Editing a nanobody against an Acidobacteriota hemerythrin family protein

The binder covers a patch on two helices and nearby loops of the target, a hemerythrin family protein from Acidobacteriota. The surface mixes hydrophobic side chains with polar ones, including a histidine and an arginine. All structures and binding effects described here are computed, and only experiments could confirm them.

Target sequence: MAFIKWNPKFGVGVNIIDTQHQELFDRVNALFDAMQAGRGKDEIGQTLAFLARYTGEHFKTEEDLMQKSAYPGYKDHKAVHDDLTRKVLELQGKLDKGSQMLSLPVMHFLRDWLSHHISEEDKKLAAHLNQAGAH

Starting nanobody: QVQLVESGGGLVQAGGSLRLSCAASGSTVSGYSAGWYRQAPGKQRELVAAIFSDDVTFYADSVKGRFTISRDNAKNTVYLQMNSLKPGDTAVYYCNLYSIRGRDSLDYWGQGTQVTVSS

In silico complex, binder last:
């Protein structure tokens, strides 16, 4: 069973955002499968590299949409993005310094943090975008 | 300060059972993800079981169906029930609590408890 299973409750109703969230879920589930099979160390590095790229691309997509639609929550939402980006870089720095006990930290971050961001912050943005007629 | 104390390790025959306890002081275990890692001689430390802050669990395939992780928030303790033990389960077992609060990563470790499974 997938660690974080995509389902309609995670859909926010904005195509580009939902597509990027599904890519995230697919990568998280791949890490979980690798962890179960004892291959987690190799996959943690690839997952953190993915997250570093993902935060640059996905958060910029959302921030551009917030600015184009005059989203009143732009400042607060961007602050959450910046904090999430900082945490990814912190975990990546620990890996670069040779830490081998990142399994629980990375899984915690992916389980608790990103799911919370999607289910609360991105849903607020999507509600605004849908009222403004964004696609 | 947060301290984690593992107990319940020891020598057991193959097929036997042990229950490890990880008692926390200085903070609650609620809001943390908890994990049990093990390190066999000459091997790297590996995560074998975890319970996340929402009580979802993870098990490595090598222990799934035999090990059960649980949390008792009232006793501030995380447990690992280990059944059907095999000689390959011989290792030092470490408890870990991890959380992120605001800008801080909170990462606490116990000292380890030895589990030895004789054939």
């Amino acid at each position: 069973m997938a660690f974080i299973k995509w389902n309609p409750k995670f859909g926010v109703g904005v195509n580009i955002i939902d597509t990027q969230h599904q890519e995230l879920f697919d990568r998280v589930n791949a890490l979980f499968d690798a962890m179960q099979a004892g291959r987690g160390k190799d996959e943690i590095g690839q997952t953190l590299a993915f997250l570093a790229r993902y935060t640059g691309e996905h958060f910029k997509t959302e921030e551009d949409l917030m600015q184009k639609s005059a989203y009143p929550g732009y400042k607060d939402h961007k602050a959450v993005h910046d904090d999430l980006t900082r945490k990814v870089l912190e975990l990546q720095g620990k890996l670069d310094k040779g830490s081998q006990m990142l399994s629980l930290p990375v899984m915690h971050f992916l389980r608790d943090w990103l799911s919370h961001h999607i289910s609360e912050e991105d849903k607020k943005l999507a509600a605004h975008l849908n009222q403004a007629g964004a696609h | 300060q947060v301290q984690l104390v593992e107990s319940g390790g020891g020598l057991v025959q193959a097929g036997g059972s042990l229950r490890l306890s990880c008692a926390a002081s200085g903070s609650t275990v609620s809001g943390y993800s908890a994990g049990w890692y093990r390190q066999a001689p000459g091997k790297q430390r590996e995560l074998v079981a975890a319970i996340f802050s929402d009580d979802v669990t993870f098990y490595a395939d090598s222990v799934k169906g035999r090990f059960t992780i649980s949390r008792d928030n009232a006793k501030n303790t995380v447990y690992l029930q280990m059944n059907s033990l095999k000689p390959g389960d011989t290792a030092v077992y470490y408890c870990n609590l991890y959380s992120i609060r605001g800008r801080d990563s909170l990462d606490y470790w116990g000292q380890g408890t030895q589990v030895t499974v004789s054939s």

Numbering is sequential along each chain, without an antibody scheme. At the start, all three binding loops (CDRs) reach the target, and framework residues such as Tyr37 and Leu47 join in. Each candidate is built from the best design so far and compared with it.

The first candidate, Ile100Glu in CDR3, is expected to make little difference. Isoleucine lies against the target's Lys87, His108 and Phe109, while glutamate keeps only His108. Binder Ser33 loses its hydrogen bond to that histidine, but Leu47 and Phe58 gain contact with target Leu102. Gains and losses may cancel, and the starting design stays.

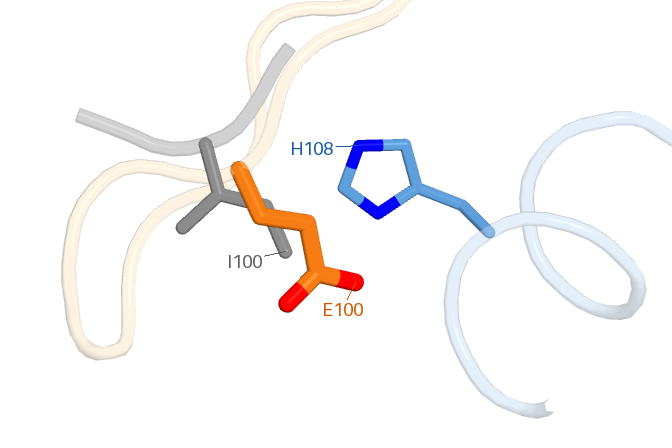
Ile100Glu beside target His108, with the old side chain gray, the new one orange and the target blue. Here and below, any dashes link polar atoms that lie close in one sampled model; the description keeps to bonds found in a majority of the models.

Ser33Asp, in CDR1, is expected to help. Like serine, aspartate touches target Leu104 and hydrogen-bonds to His108, and its carboxylate may be a better partner for the histidine. The pose also shifts: binder Tyr37 trades target Met101 for Ser103, Leu47 and Phe58 reach target Leu102, and Gln44 loses a hydrogen bond to target Lys41. The benefit could lie partly in this reseating. This becomes the best design so far.

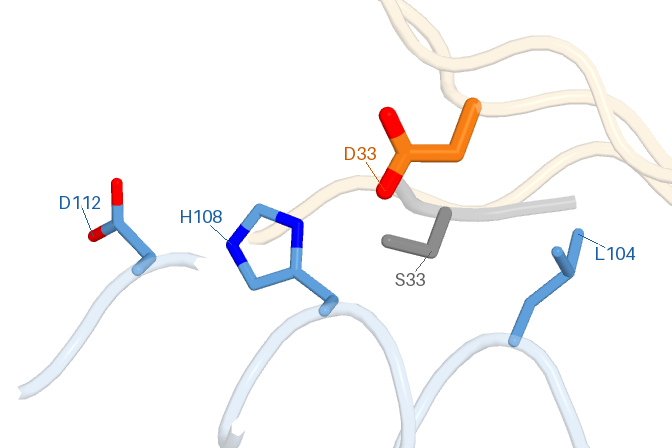
Ser33Asp with target Leu104, His108 and Asp112.

Together, Asp33Tyr, Ala34Val, Gly35Thr and Ile100Gln are expected to hurt badly. The candidate has no reliable placement on the target, so its contacts cannot be read. It gives up the aspartate that bonds to target His108 and enlarges two residues that just graze Leu104. Crowding is plausible, though no single edit can be blamed.

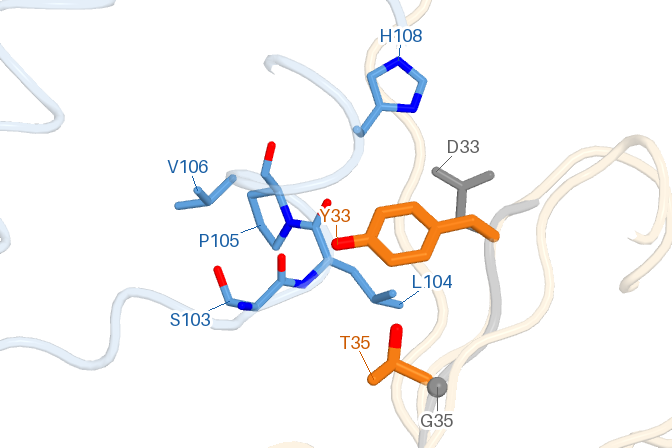
Asp33Tyr and Gly35Thr laid onto the earlier pose, near target Leu104 and His108.

The next candidate carries Asp33Val, Phe58Tyr, Asn96Val and Tyr98Pro, and is expected to hurt greatly. Its position becomes uncertain. Valine cannot reproduce the aspartate's hydrogen bond, and proline removes the CDR3 ring lying across target Leu104, Pro105 and His108. Either loss could matter, as could the other edits.

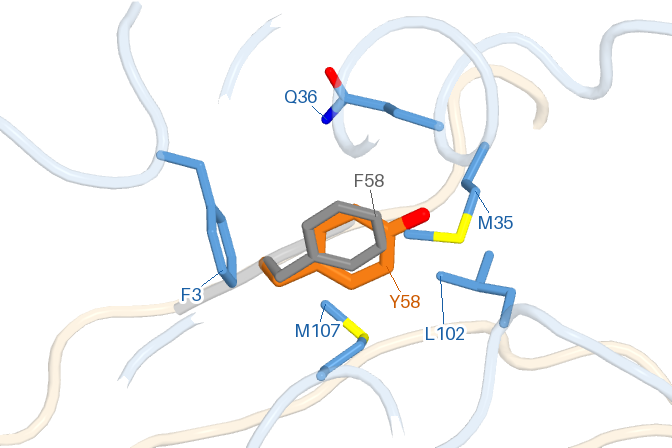
Phe58Tyr on the earlier pose, among target Phe3, Met35, Gln36, Leu102 and Met107.

A large setback is expected from Phe52Met, Asp54Glu, Val56Gln and Ile100Ser. No dependable pose emerges. The first three alter the CDR2 residues around target Arg111, where Phe52 and Val56 provide packing and Asp54 forms a salt bridge. Glutamate keeps the charge, but these longer, more flexible side chains may fit less snugly.

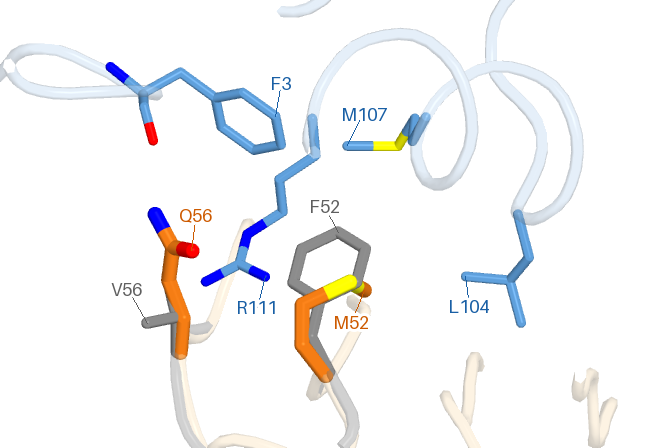
Phe52Met and Val56Gln on the earlier pose, with target Phe3, Leu104, Met107 and Arg111.

Ser53Pro alone is expected to hurt severely, leaving the binding mode unresolved. This CDR2 serine has no consistent contact with the target, so contacts do not explain the result. Proline restricts the backbone and might, in this sequence, disturb the neighboring Phe52 and Asp54.

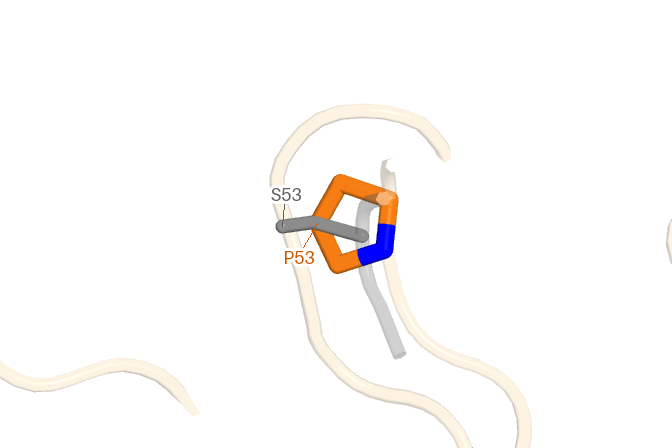
Ser53Pro on the earlier pose, with no target residue close enough to draw.

Tyr98Phe is expected to hurt substantially. The ring still meets target Leu104, Pro105 and His108, but the pose moves. Binder Tyr37 returns from target Ser103 to Met101, and Leu47 and Phe58 leave Leu102, undoing gains that came with Asp33. The tyrosine hydroxyl may help set the binder's orientation, although no hydrogen bond from it is seen.

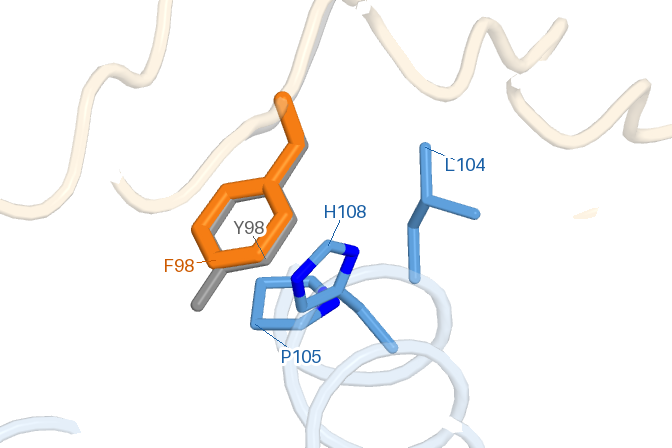
Tyr98Phe against target Leu104, Pro105 and His108.

Combining Gly35Leu, Val56Gln, Phe58Asn and Ile100Leu is expected to do considerable harm. The nanobody finds no convincing seat. Phe58 in CDR2 had rested against target Phe3, Gln36, Leu102 and Met107, a largely hydrophobic surface that a small, polar asparagine would probably cover poorly. Added bulk at binder position 35 is another suspect.

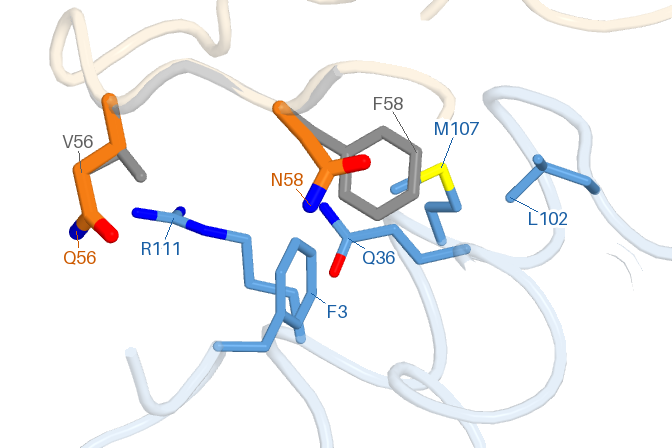
Phe58Asn and Val56Gln on the earlier pose, near target Phe3, Gln36, Leu102, Met107 and Arg111.

With Gly35Asn, Phe52Leu, Tyr59Arg and Asn96Thr, predicted binding suffers heavily, and the pose is again in doubt. Leucine stays hydrophobic but lacks the flat ring that lay against target Met107 and Arg111. Binder Tyr59 bonds to target Gln36 through its backbone, which arginine could in principle also do. The individual effects cannot be separated.

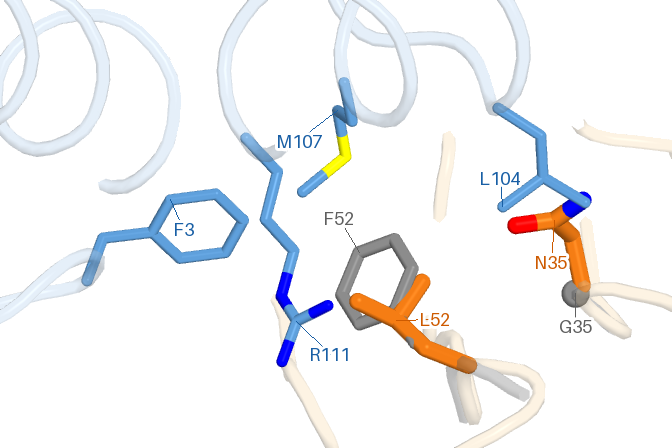
Phe52Leu and Gly35Asn on the earlier pose, with target Phe3, Leu104, Met107 and Arg111.

Asp33Ser, Thr57Pro, Ser99Gly and Arg103Pro are jointly expected to hurt a great deal. No trustworthy complex results. The first edit reverses the earlier gain, while the others change residues without lasting target contacts. Two prolines and a glycine could reshape the binder's loops even without touching the target.

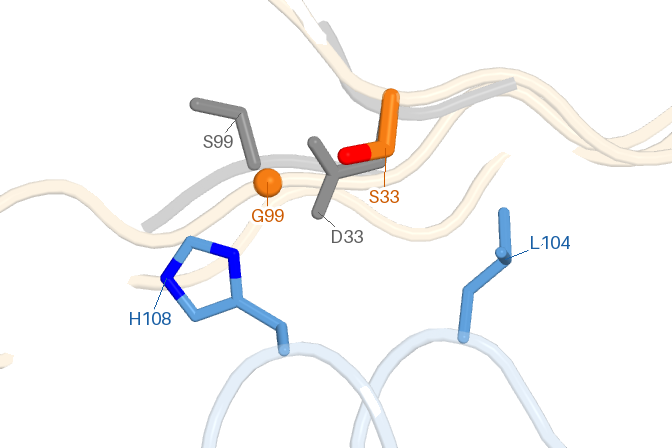
Asp33Ser and Ser99Gly on the earlier pose, beside target Leu104 and His108.

The set Ala34Leu, Gly35Leu, Asn96Ile and Ile100Leu is expected to hurt markedly. In a shifted pose, binder Leu100 meets target Pro105, Val106 and Phe109 in place of His108. Meanwhile, binder positions 33, 34 and 96 let go of target Leu104, and Tyr37 loses its hydrogen bond to that residue's backbone. Extra hydrophobic bulk seems to push the binder off the leucine it had surrounded.

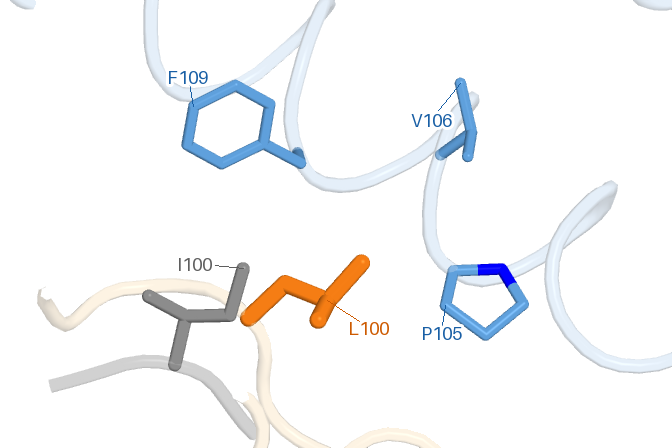
Ile100Leu with target Pro105, Val106 and Phe109.

Thr28Ser, Ser53Pro, Ser99Gly and Ile100Thr together are expected to help. Threonine keeps isoleucine's contact with target His108 and adds a hydrogen bond, and Gly99 now brushes the same histidine. Binder Val56 reaches target Met1 and Phe3, while Tyr37 leaves target Ser103 and Asp61 leaves target Gln36. The new bond is an appealing explanation, but it is not tested alone. Ser28 and Pro53 make no regular contact, and since Ser53Pro hurt by itself, its effect apparently depends on the surrounding sequence. All four edits are carried forward in the best design so far.

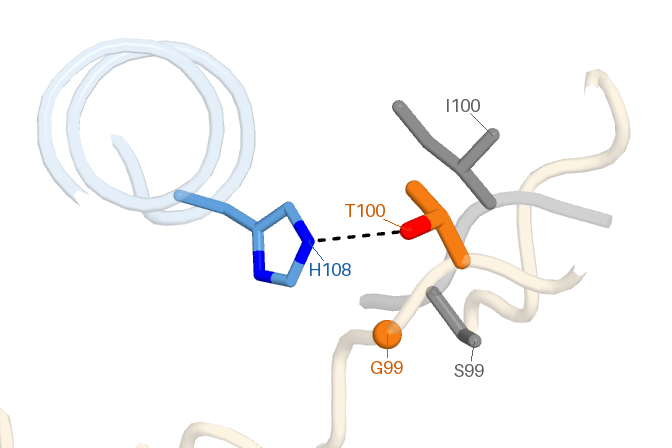
Ile100Thr and Ser99Gly beside target His108.

Phe52His is expected to hurt sharply. The phenylalanine sits against target Phe3, Met107 and Arg111, and with histidine the binder has no well-defined position. Histidine is also aromatic, but it is smaller and more polar, which suggests that this site needs a broad hydrophobic ring.

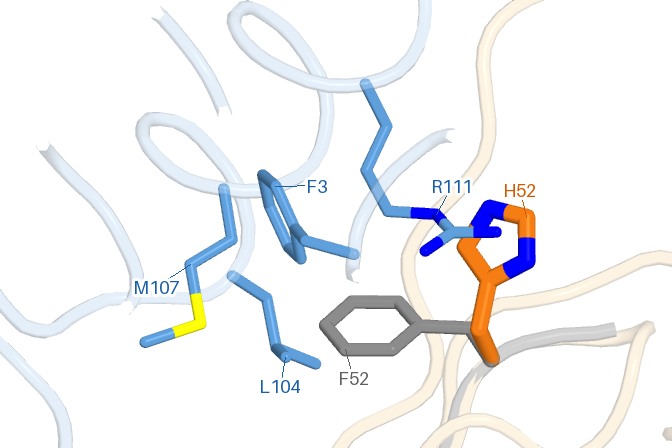
Phe52His on the earlier pose, among target Phe3, Leu104, Met107 and Arg111.

Phe52Asp, Tyr59Glu, Asn96Asp and Tyr98Lys are expected to be very damaging, and the complex cannot be modelled with confidence. All four introduce charge, including where the binder covers target Phe3, Leu104, Pro105 and Met107. Burying charges costs their contact with water, and nearby target Arg111 seems not to compensate.

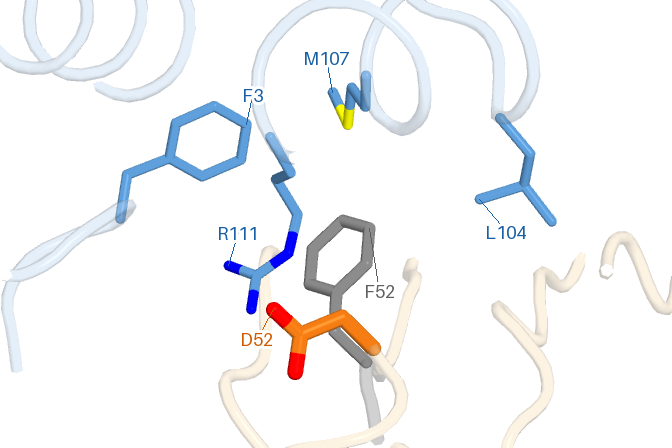
Phe52Asp on the earlier pose, with target Phe3, Leu104, Met107 and Arg111.

Another candidate brings Gly35Asp, Asp54His, Asp55Asn and Tyr98Phe, which are expected to hurt strongly. Its placement is unclear. It removes the acid paired with target Arg111, puts a charge near target Leu104 and repeats the hydroxyl loss that was costly alone. Any of these may contribute.

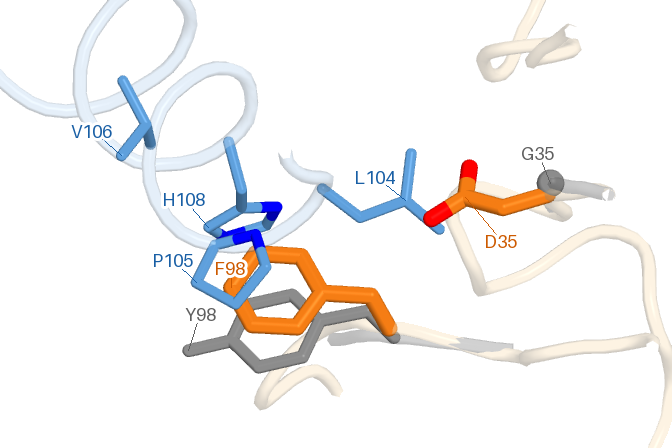
Tyr98Phe and Gly35Asp on the earlier pose, near target Leu104, Pro105, Val106 and His108.

From Phe58Gln alone, a steep loss is expected, with no settled pose. The ring had fitted among target Phe32, Gln36, Leu102 and Met107. A flexible, polar amide probably cannot replace that packing, consistent with the earlier candidate containing asparagine here.

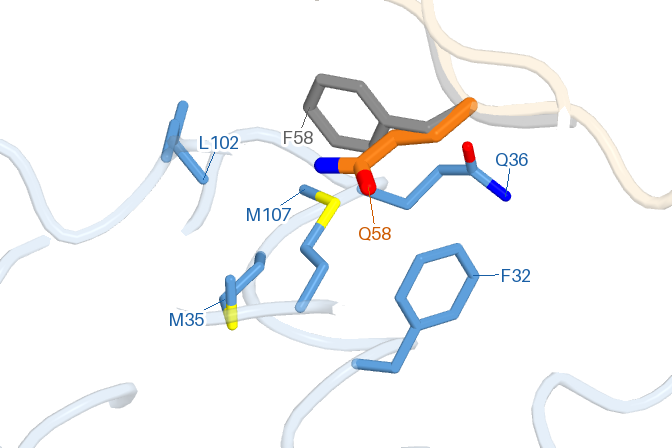
Phe58Gln on the earlier pose, among target Phe32, Met35, Gln36, Leu102 and Met107.

The overall best design carries Thr28Ser, Ser33Asp, Ser53Pro, Ser99Gly and Ile100Thr. Its interface is modelled with confidence, and it is expected to bind far better than the starting nanobody.

Final sequence: QVQLVESGGGLVQAGGSLRLSCAASGSSVSGYDAGWYRQAPGKQRELVAAIFPDDVTFYADSVKGRFTISRDNAKNTVYLQMNSLKPGDTAVYYCNLYGTRGRDSLDYWGQGTQVTVSS

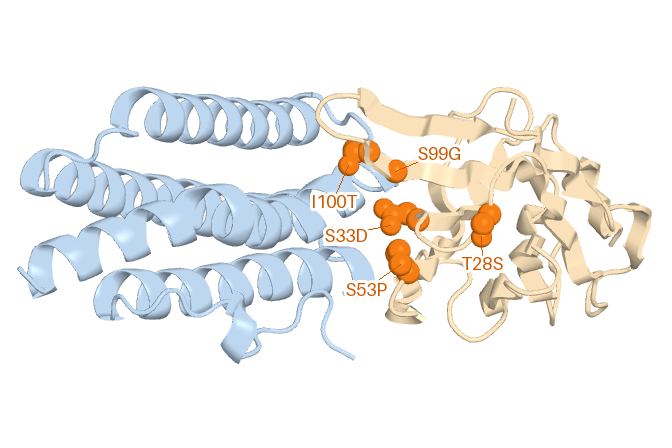
The whole final complex, with the target pale blue, the binder pale orange and side chains that differ from the start as orange spheres.

For this target, the predictions favor hydrophobic rings at binder positions 52 and 58, flanking target Met107, and tyrosine at 98, across target Leu104, Pro105 and His108. Single edits support each of these choices. They also favor short hydrogen-bonding partners for target His108: aspartate at 33 and, less certainly, threonine at 100. The best model retains Asp54 paired with target Arg111, Leu47 along target residues 102 to 104, and Tyr37 bonded to the backbone of target Leu104. The binder's Tyr59 backbone and Lys64 hold target Gln36.

The predictions argue against polar replacements for either phenylalanine and against removing the hydroxyl of Tyr98. Larger residues at binder positions 34 and 35 and replacements for Asn96, all close to target Leu104, also look risky, though they appear only in combinations. Proline at 53 is favored only in the company of the edits that came with it.